Scientist: An arginine stands out on this target, a DUF3572 domain-containing protein from Rhizobium cremeum, offering both a charged tip and a long stem to pack against. Facing it are the strands of an 89-residue minibinder.

The target sequence: MKNSNIGVPAEETAVSVLTWLAGEPDMFGRFLALSGTRPDQLRQSIKDPAFLAGMLDFLMAHEPTLLAFCEATGTAPEDVVRASQHYTGPTLGSGEY

The starting binder: PLEFVKRIIKRVLAENGVEGIELKKQEPTPDGAKLLYRAGDKDIEVVFEKRKKRILIFINVFAPEGQTAIFAEIKEKSGELEVYARRLN

Folding the sequences together gives this model.
């Protein structure tokens, strides 16, 4: 059960990140601009795994931000990594063929 | 439940300066509903979607002065409901 989420499903983690980021207007605005997403398109965008993967990668790209999220929500950093892997799918870096 | 979500929508809109909303249309969706409200010269489109442990609420307010997007979340935690609401723009 190599990619099982024992504690928190990837979807639940992704929504937690979304709601936390939405509470940070400047940071969320930057993410939406980088992803080419308008605020009024958010509902459609969260149905796209690539959008969610990009959001999780945005969070993880800056470790202090990741840690702030994890502390504020009680989320383990490993759950963020697992969620990112879930929406990205296997890569060369994952080691699984 | 639909009635609780409608009360939350009304509160969130009031907190963002939109009062006197009147429901004009209610359309079921696979994961929730789409609600169309009007308040004076504003049109308000709300979609909510049920997930395992939460309800996501997407609000778009279309007014002569511009568009406002609001994201809200109702989360069930230990028999209690927590509500977050955030203006996105």
């Amino acid at each position: 059960m190599k990619n099982s989420n024992i504690g928190v499903p990837a979807e639940e983690t992704a929504v937690s990140v979304l709601t936390w980021l939405a509470g940070e207007p400047d940071m969320f605005g930057r993410f939406l601009a980088l992803s080419g997403t308008r605020p009024d398109q958010l509902r459609q965008s969260i149905k796209d795994p690539a959008f969610l993967a990009g959001m999780l990668d945005f969070l993880m790209a800056h470790e202090p931000t990741l840690l702030a999220f994890c502390e504020a929500t009680g989320t383990a950093p490993e759950d963020v990594v697992r969620a990112s892997q879930h929406y990205t799918g296997p890569t060369l870096g994952s080691g699984e063929y | 439940p639909l009635e609780f979500v409608k009360r939350i929508i009304k509160r969130v809109l009031a907190e963002n300066g939109v009062e006197g909303i009147e429901l004009k249309k209610q359309e079921p969706t696979p994961d929730g509903a789409k609600l169309l409200y009007r308040a004076g010269d504003k049109d308000i489109e709300v979609v909510f979607e049920k997930r395992k442990k939460r309800i996501l609420i997407f609000i778009n307010v279309f007014a002569p002065e511009g568009q406002t997007a609001i994201f809200a979340e109702i989360k069930e935690k230990s028999g209690e409901l927590e509500v977050y609401a955030r203006r996105l723009n």

Colleague: That is the target's Arg43, on a helix with Leu42 and Ile46. The site also includes a loop and another helix, which carries Val15, Thr19 and Ala22. All structures and binding outcomes here are computed, with nothing measured. Each trial mutates the working design, meaning the best binder so far.

Scientist: The first trial pairs Phe58Ala with Glu73Tyr. Phe58 rests on the target's Leu42, Arg43 and Ile46, and Glu73 on its Thr19. What is the consequence for binding?

Colleague: Greatly reduced binding is predicted, with no reliable placement on the target. Alanine probably leaves a gap where the ring sat, though either mutation could be responsible.

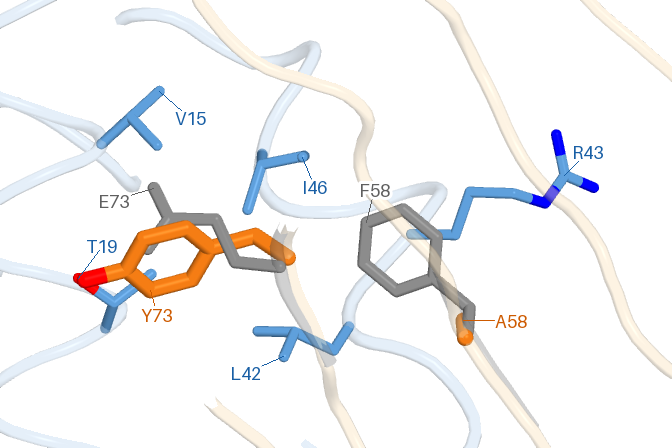
Phe58Ala and Glu73Tyr overlaid on the earlier pose near Thr19, Leu42, Arg43 and Ile46, with old side chains gray, new ones orange and target residues blue. Dashes in these pictures mark polar contacts in a single prediction; the text counts only contacts that most of the models share.

Scientist: Next come Arg54Leu and Phe58Gly. Arg54 lies against the target's Val15 and hydrogen-bonds to Ser16. Do they improve or spoil binding?

Colleague: They are expected to spoil it badly, and no trustworthy complex emerges. Leucine cannot make that hydrogen bond, while glycine removes the ring and tends to destabilize strands. Both may contribute.

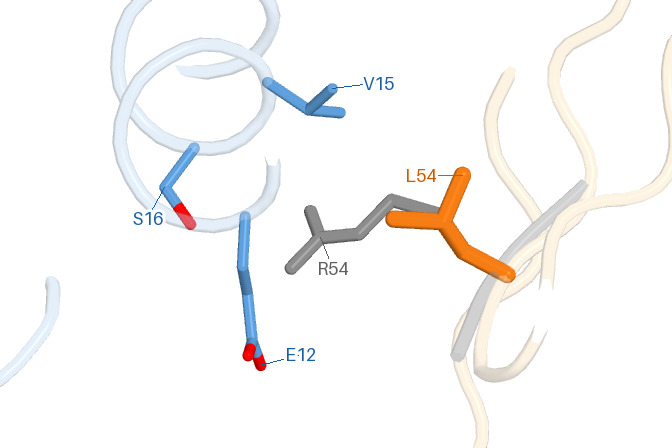
Arg54Leu overlaid on the earlier pose, by the target's Glu12, Val15 and Ser16.

Scientist: Arg86 sits against the target's Ala22 and Gly23. How does Arg86Glu look?

Colleague: Poor: predicted binding deteriorates, and the binder's position becomes uncertain. A negative charge may be unwelcome at this end of the helix, near the target's Glu24.

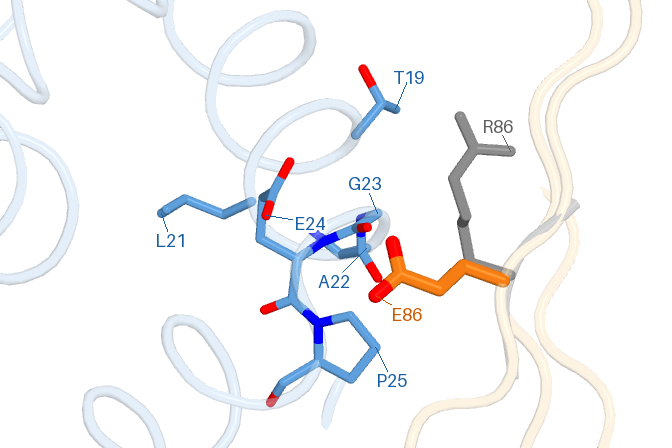
Arg86Glu overlaid on the earlier pose, by the target's Ala22, Gly23 and Glu24.

Scientist: Leu56 touches the target's Val15. What does Leu56Glu, together with Phe58Leu, do to the strength of the complex?

Colleague: It weakens it sharply in the model, leaving no dependable pose. A charge against valine and a smaller side chain at 58 are both plausible causes.

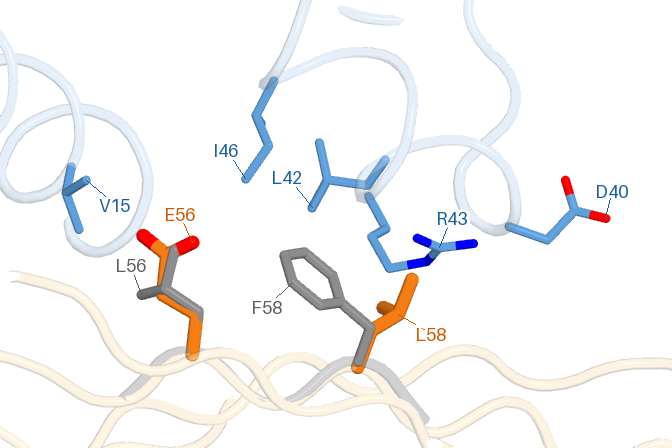
Phe58Leu and Leu56Glu overlaid on the earlier pose, by the target's Val15, Leu42, Arg43 and Ile46.

Scientist: Phe71 nestles against the target's Leu18, Thr19 and Leu42. Does Phe71Tyr hurt or help?

Colleague: It helps greatly, by prediction, and joins the working design. Tyrosine keeps all three contacts and adds a hydrogen bond to Thr19. The binder's Asn60 and Tyr84 also gain hydrogen bonds, to the target backbone at Asp40 and Thr19 respectively. Tyrosine seems suited to a spot where hydrophobic and polar surfaces meet.

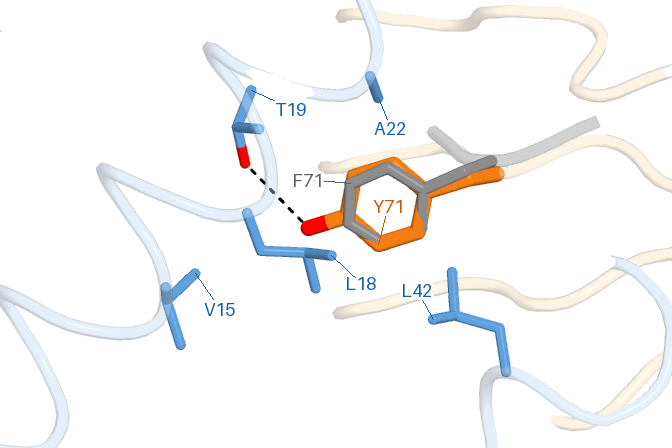
Phe71Tyr with the target's Leu18, Thr19 and Leu42.

Scientist: Summarise the effect of Phe58Met alone, replacing the ring on the target's Leu42, Arg43 and Ile46.

Colleague: Much weaker predicted binding, without a credible docking. Methionine is hydrophobic too, so the patch apparently needs more than that, perhaps a broad, rigid face.

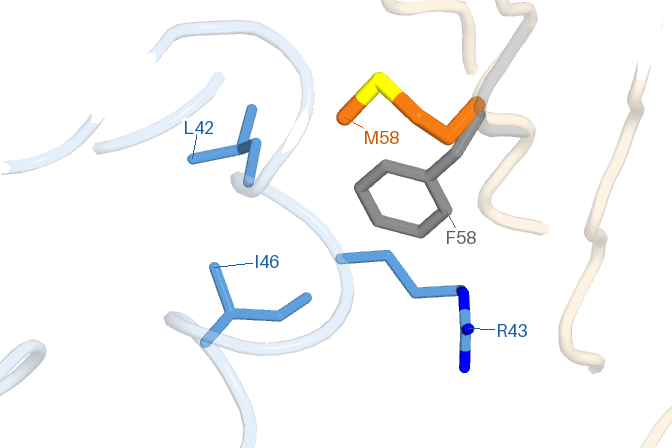
Phe58Met overlaid on the earlier pose, by the target's Leu42, Arg43 and Ile46.

Scientist: Asn89, at the binder's tail, touches the target's Pro39. Does Asn89Tyr combined with Phe58Asp tend to improve binding or spoil it?

Colleague: The prediction is that it spoils it severely, with no settled arrangement. Aspartate might seem a partner for the target's Arg43, but would put a charge beside Leu42 and Ile46. The tyrosine's share is unknown.

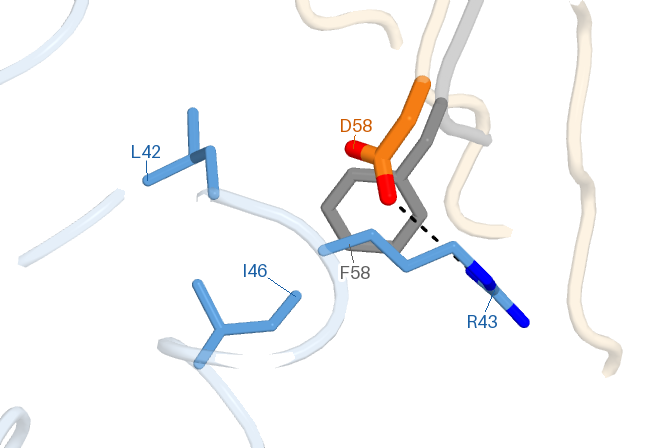
Phe58Asp with the target's Leu42, Arg43 and Ile46.

Scientist: In the working design, Lys53 only grazes the target's Glu12, and Phe62 has no lasting contact. How do Lys53Arg and Phe62Tyr look together?

Colleague: Promising: modelled binding improves, and both are kept. Arg53 holds no consistent contact, and Tyr62 just brushes the target's Asp40. These contacts don't explain the gain, and neither mutation can be credited alone.

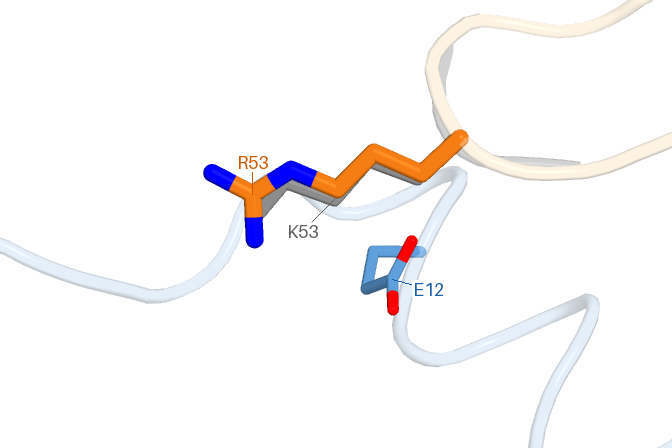
Lys53Arg with the target's Glu12.

Scientist: Glu49 leans on the target's Arg43 and forms salt bridges with it and Lys47. What does Glu49Gln do to the complex?

Colleague: It is predicted to weaken it. Glutamine only skims Arg43, Ile46 and Lys47. The binder's Arg53 gains a salt bridge to the target's Glu12, and its Arg51 no longer sits near the like charge of Lys47, but that is not enough. Since glutamine has nearly glutamate's shape, the missing charge is the likely cause.

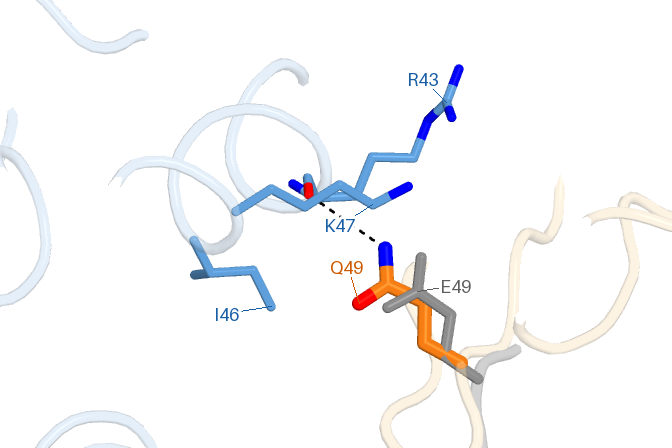
Glu49Gln with the target's Arg43, Ile46 and Lys47.

Scientist: Arg51 forms a salt bridge with the target's Glu11 but lies near its Lys47. Glu73 touches and hydrogen-bonds to Thr19. Say whether Arg51Ile with Glu73Asp hurts or helps.

Colleague: Neither, in the model, so the working design stands. Ile51 rests against Glu11, and Asp73 keeps both interactions with Thr19. The binder's Tyr71 gains contact with the target's Ala22, while Tyr84 loses its hydrogen bonds to the backbone of Thr19 and Gly23. Shedding a repulsion may offset the lost bonds.

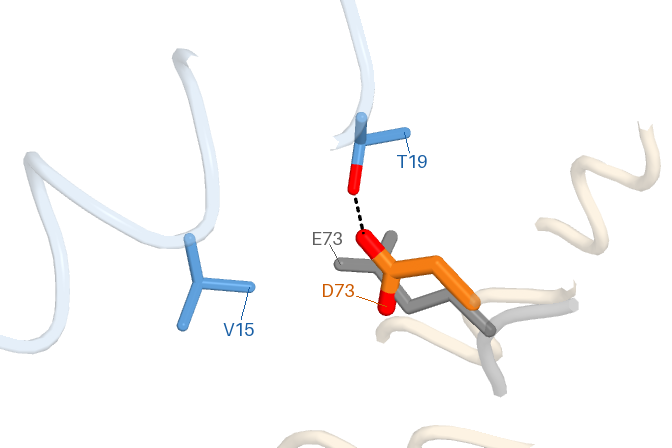
Glu73Asp with the target's Val15 and Thr19.

Scientist: Back to Arg86, on the target's Ala22 and Gly23. What is the consequence of Arg86Lys?

Colleague: Essentially unaltered predicted binding, and arginine stays. Lysine covers the same two residues, suggesting that one long, positive side chain serves about as well as another.

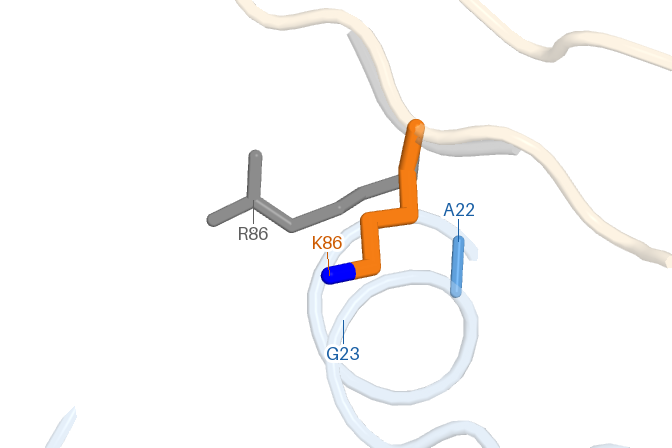
Arg86Lys with the target's Ala22 and Gly23.

Scientist: Arg54 now has a salt bridge to the target's Glu12, besides its contacts with Val15 and Ser16. Does Arg54Leu with Phe58Tyr improve binding or spoil it?

Colleague: It is computed to spoil it greatly. Leu54 keeps only Val15, and Tyr58 keeps Leu42 and Arg43 but loses Ile46. Three more binder-to-target contacts go: the salt bridge from Glu49 to Arg43, the hydrogen bond from Asn60 to Asp40, and Leu88's packing on Ala22. The added hydroxyl may shift the ring, but the lost arginine could matter as much.

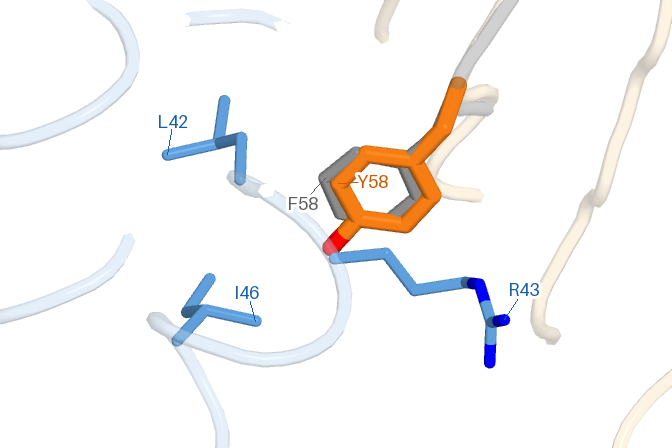
Phe58Tyr with the target's Leu42, Arg43 and Ile46.

Scientist: How does Arg86His look, at that same spot over the target's Ala22 and Gly23?

Colleague: Favorable: predicted binding improves, and it enters the working design. Histidine retains both contacts and hydrogen-bonds to the backbone of the target's Thr19, while the binder's Tyr84 gives up its two backbone bonds. A compact ring that can donate a hydrogen bond may fit better than arginine or lysine, without glutamate's negative charge.

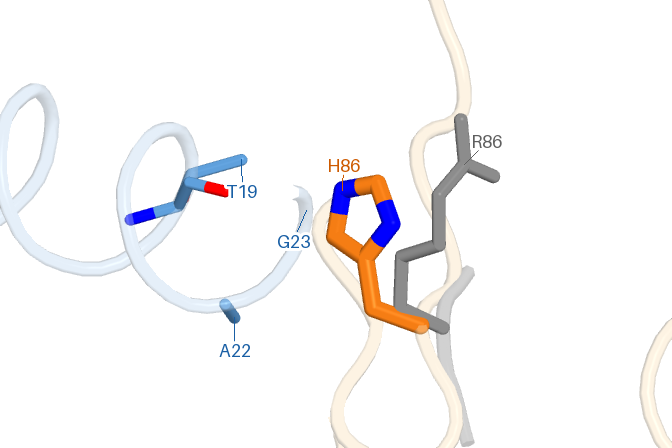
Arg86His with the target's Thr19, Ala22 and Gly23.

Scientist: What does Phe58Arg, in place of the ring on the target's Leu42, Arg43 and Ile46, do to the strength of the complex?

Colleague: It weakens it drastically, according to the model, which finds no convincing pose. Arginine presumably covers the hydrophobic patch poorly and brings a like charge beside Arg43.

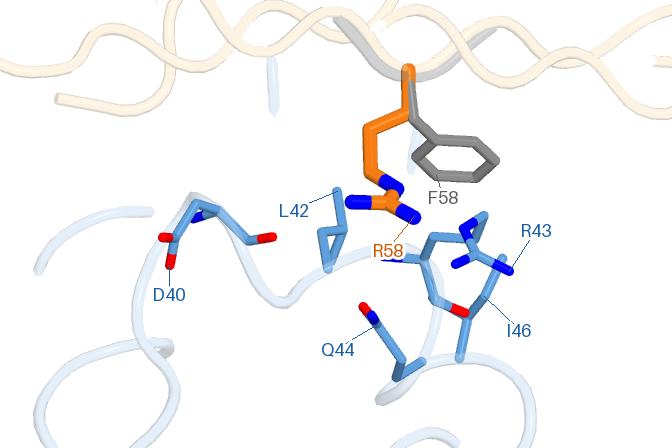
Phe58Arg overlaid on the earlier pose, by the target's Leu42, Arg43 and Ile46.

Scientist: Asn60 touches the target's Asp40 and hydrogen-bonds to its backbone. Does Asn60Tyr hurt or help?

Colleague: It is expected to hurt. Tyrosine still touches Asp40, but the hydrogen bond disappears, as does the contact between the binder's Leu56 and the target's Val15. The ring is probably too bulky for a spot that suits a short amide.

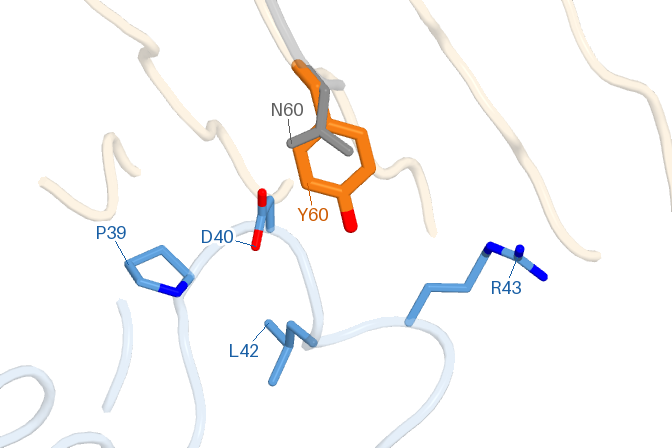
Asn60Tyr with the target's Pro39, Asp40, Leu42 and Arg43.

Scientist: Arg87 has no regular contact with the target. Sum up Arg87Phe together with Phe58Gln.

Colleague: Greatly reduced predicted binding, with no reliable complex. Polar glutamine on the hydrophobic patch is the likelier cause, given the other results at 58, though Arg87Phe is not tested separately.

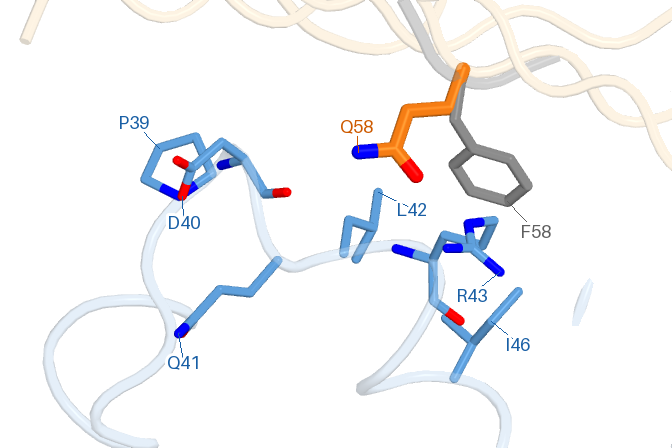
Phe58Gln overlaid on the earlier pose, by the target's Leu42, Arg43 and Ile46.

Scientist: Which design comes out best overall?

Colleague: The one carrying Lys53Arg, Phe62Tyr, Phe71Tyr and Arg86His. It is predicted to bind far better than the start, with a confidently modelled interface.

Its sequence: PLEFVKRIIKRVLAENGVEGIELKKQEPTPDGAKLLYRAGDKDIEVVFEKRKRRILIFINVYAPEGQTAIYAEIKEKSGELEVYAHRLN

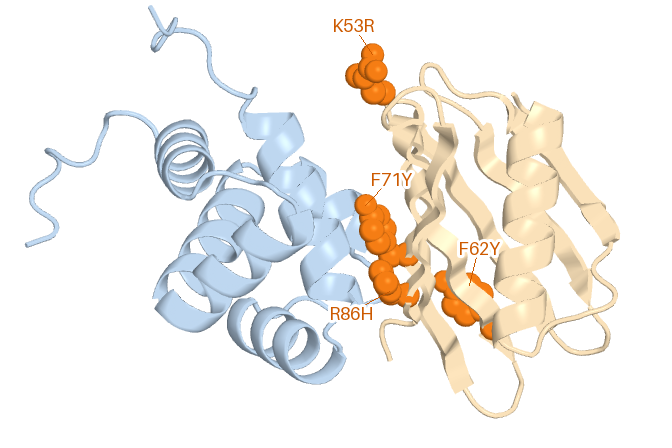
The final complex, with the target pale blue, the binder pale orange and side chains that differ from the start as orange spheres.

Scientist: So what does this target want from a binder?

Colleague: The predictions favor two aromatic anchors: phenylalanine at 58, over the target's Leu42, Arg43 and Ile46, and tyrosine at 71, covering Leu18 and Leu42 while hydrogen-bonding to Thr19. Every variant replacing Phe58 fares far worse, although only methionine and arginine are tested alone.

Around those anchors, they favor a negative charge at 49 facing the target's Arg43 and Lys47, a small hydrogen-bonding side chain at 60 for the backbone of Asp40, and histidine at 86 for the backbone of Thr19. The binder's Arg54 and Leu56 cover the target's Val15 and seem worth keeping, but they change only alongside Phe58. Positions 51 and 73 tolerate the one paired change tried. The predictions argue against replacing the ring at 58, neutralizing 49, adding bulk at 60 or putting a negative charge at 86.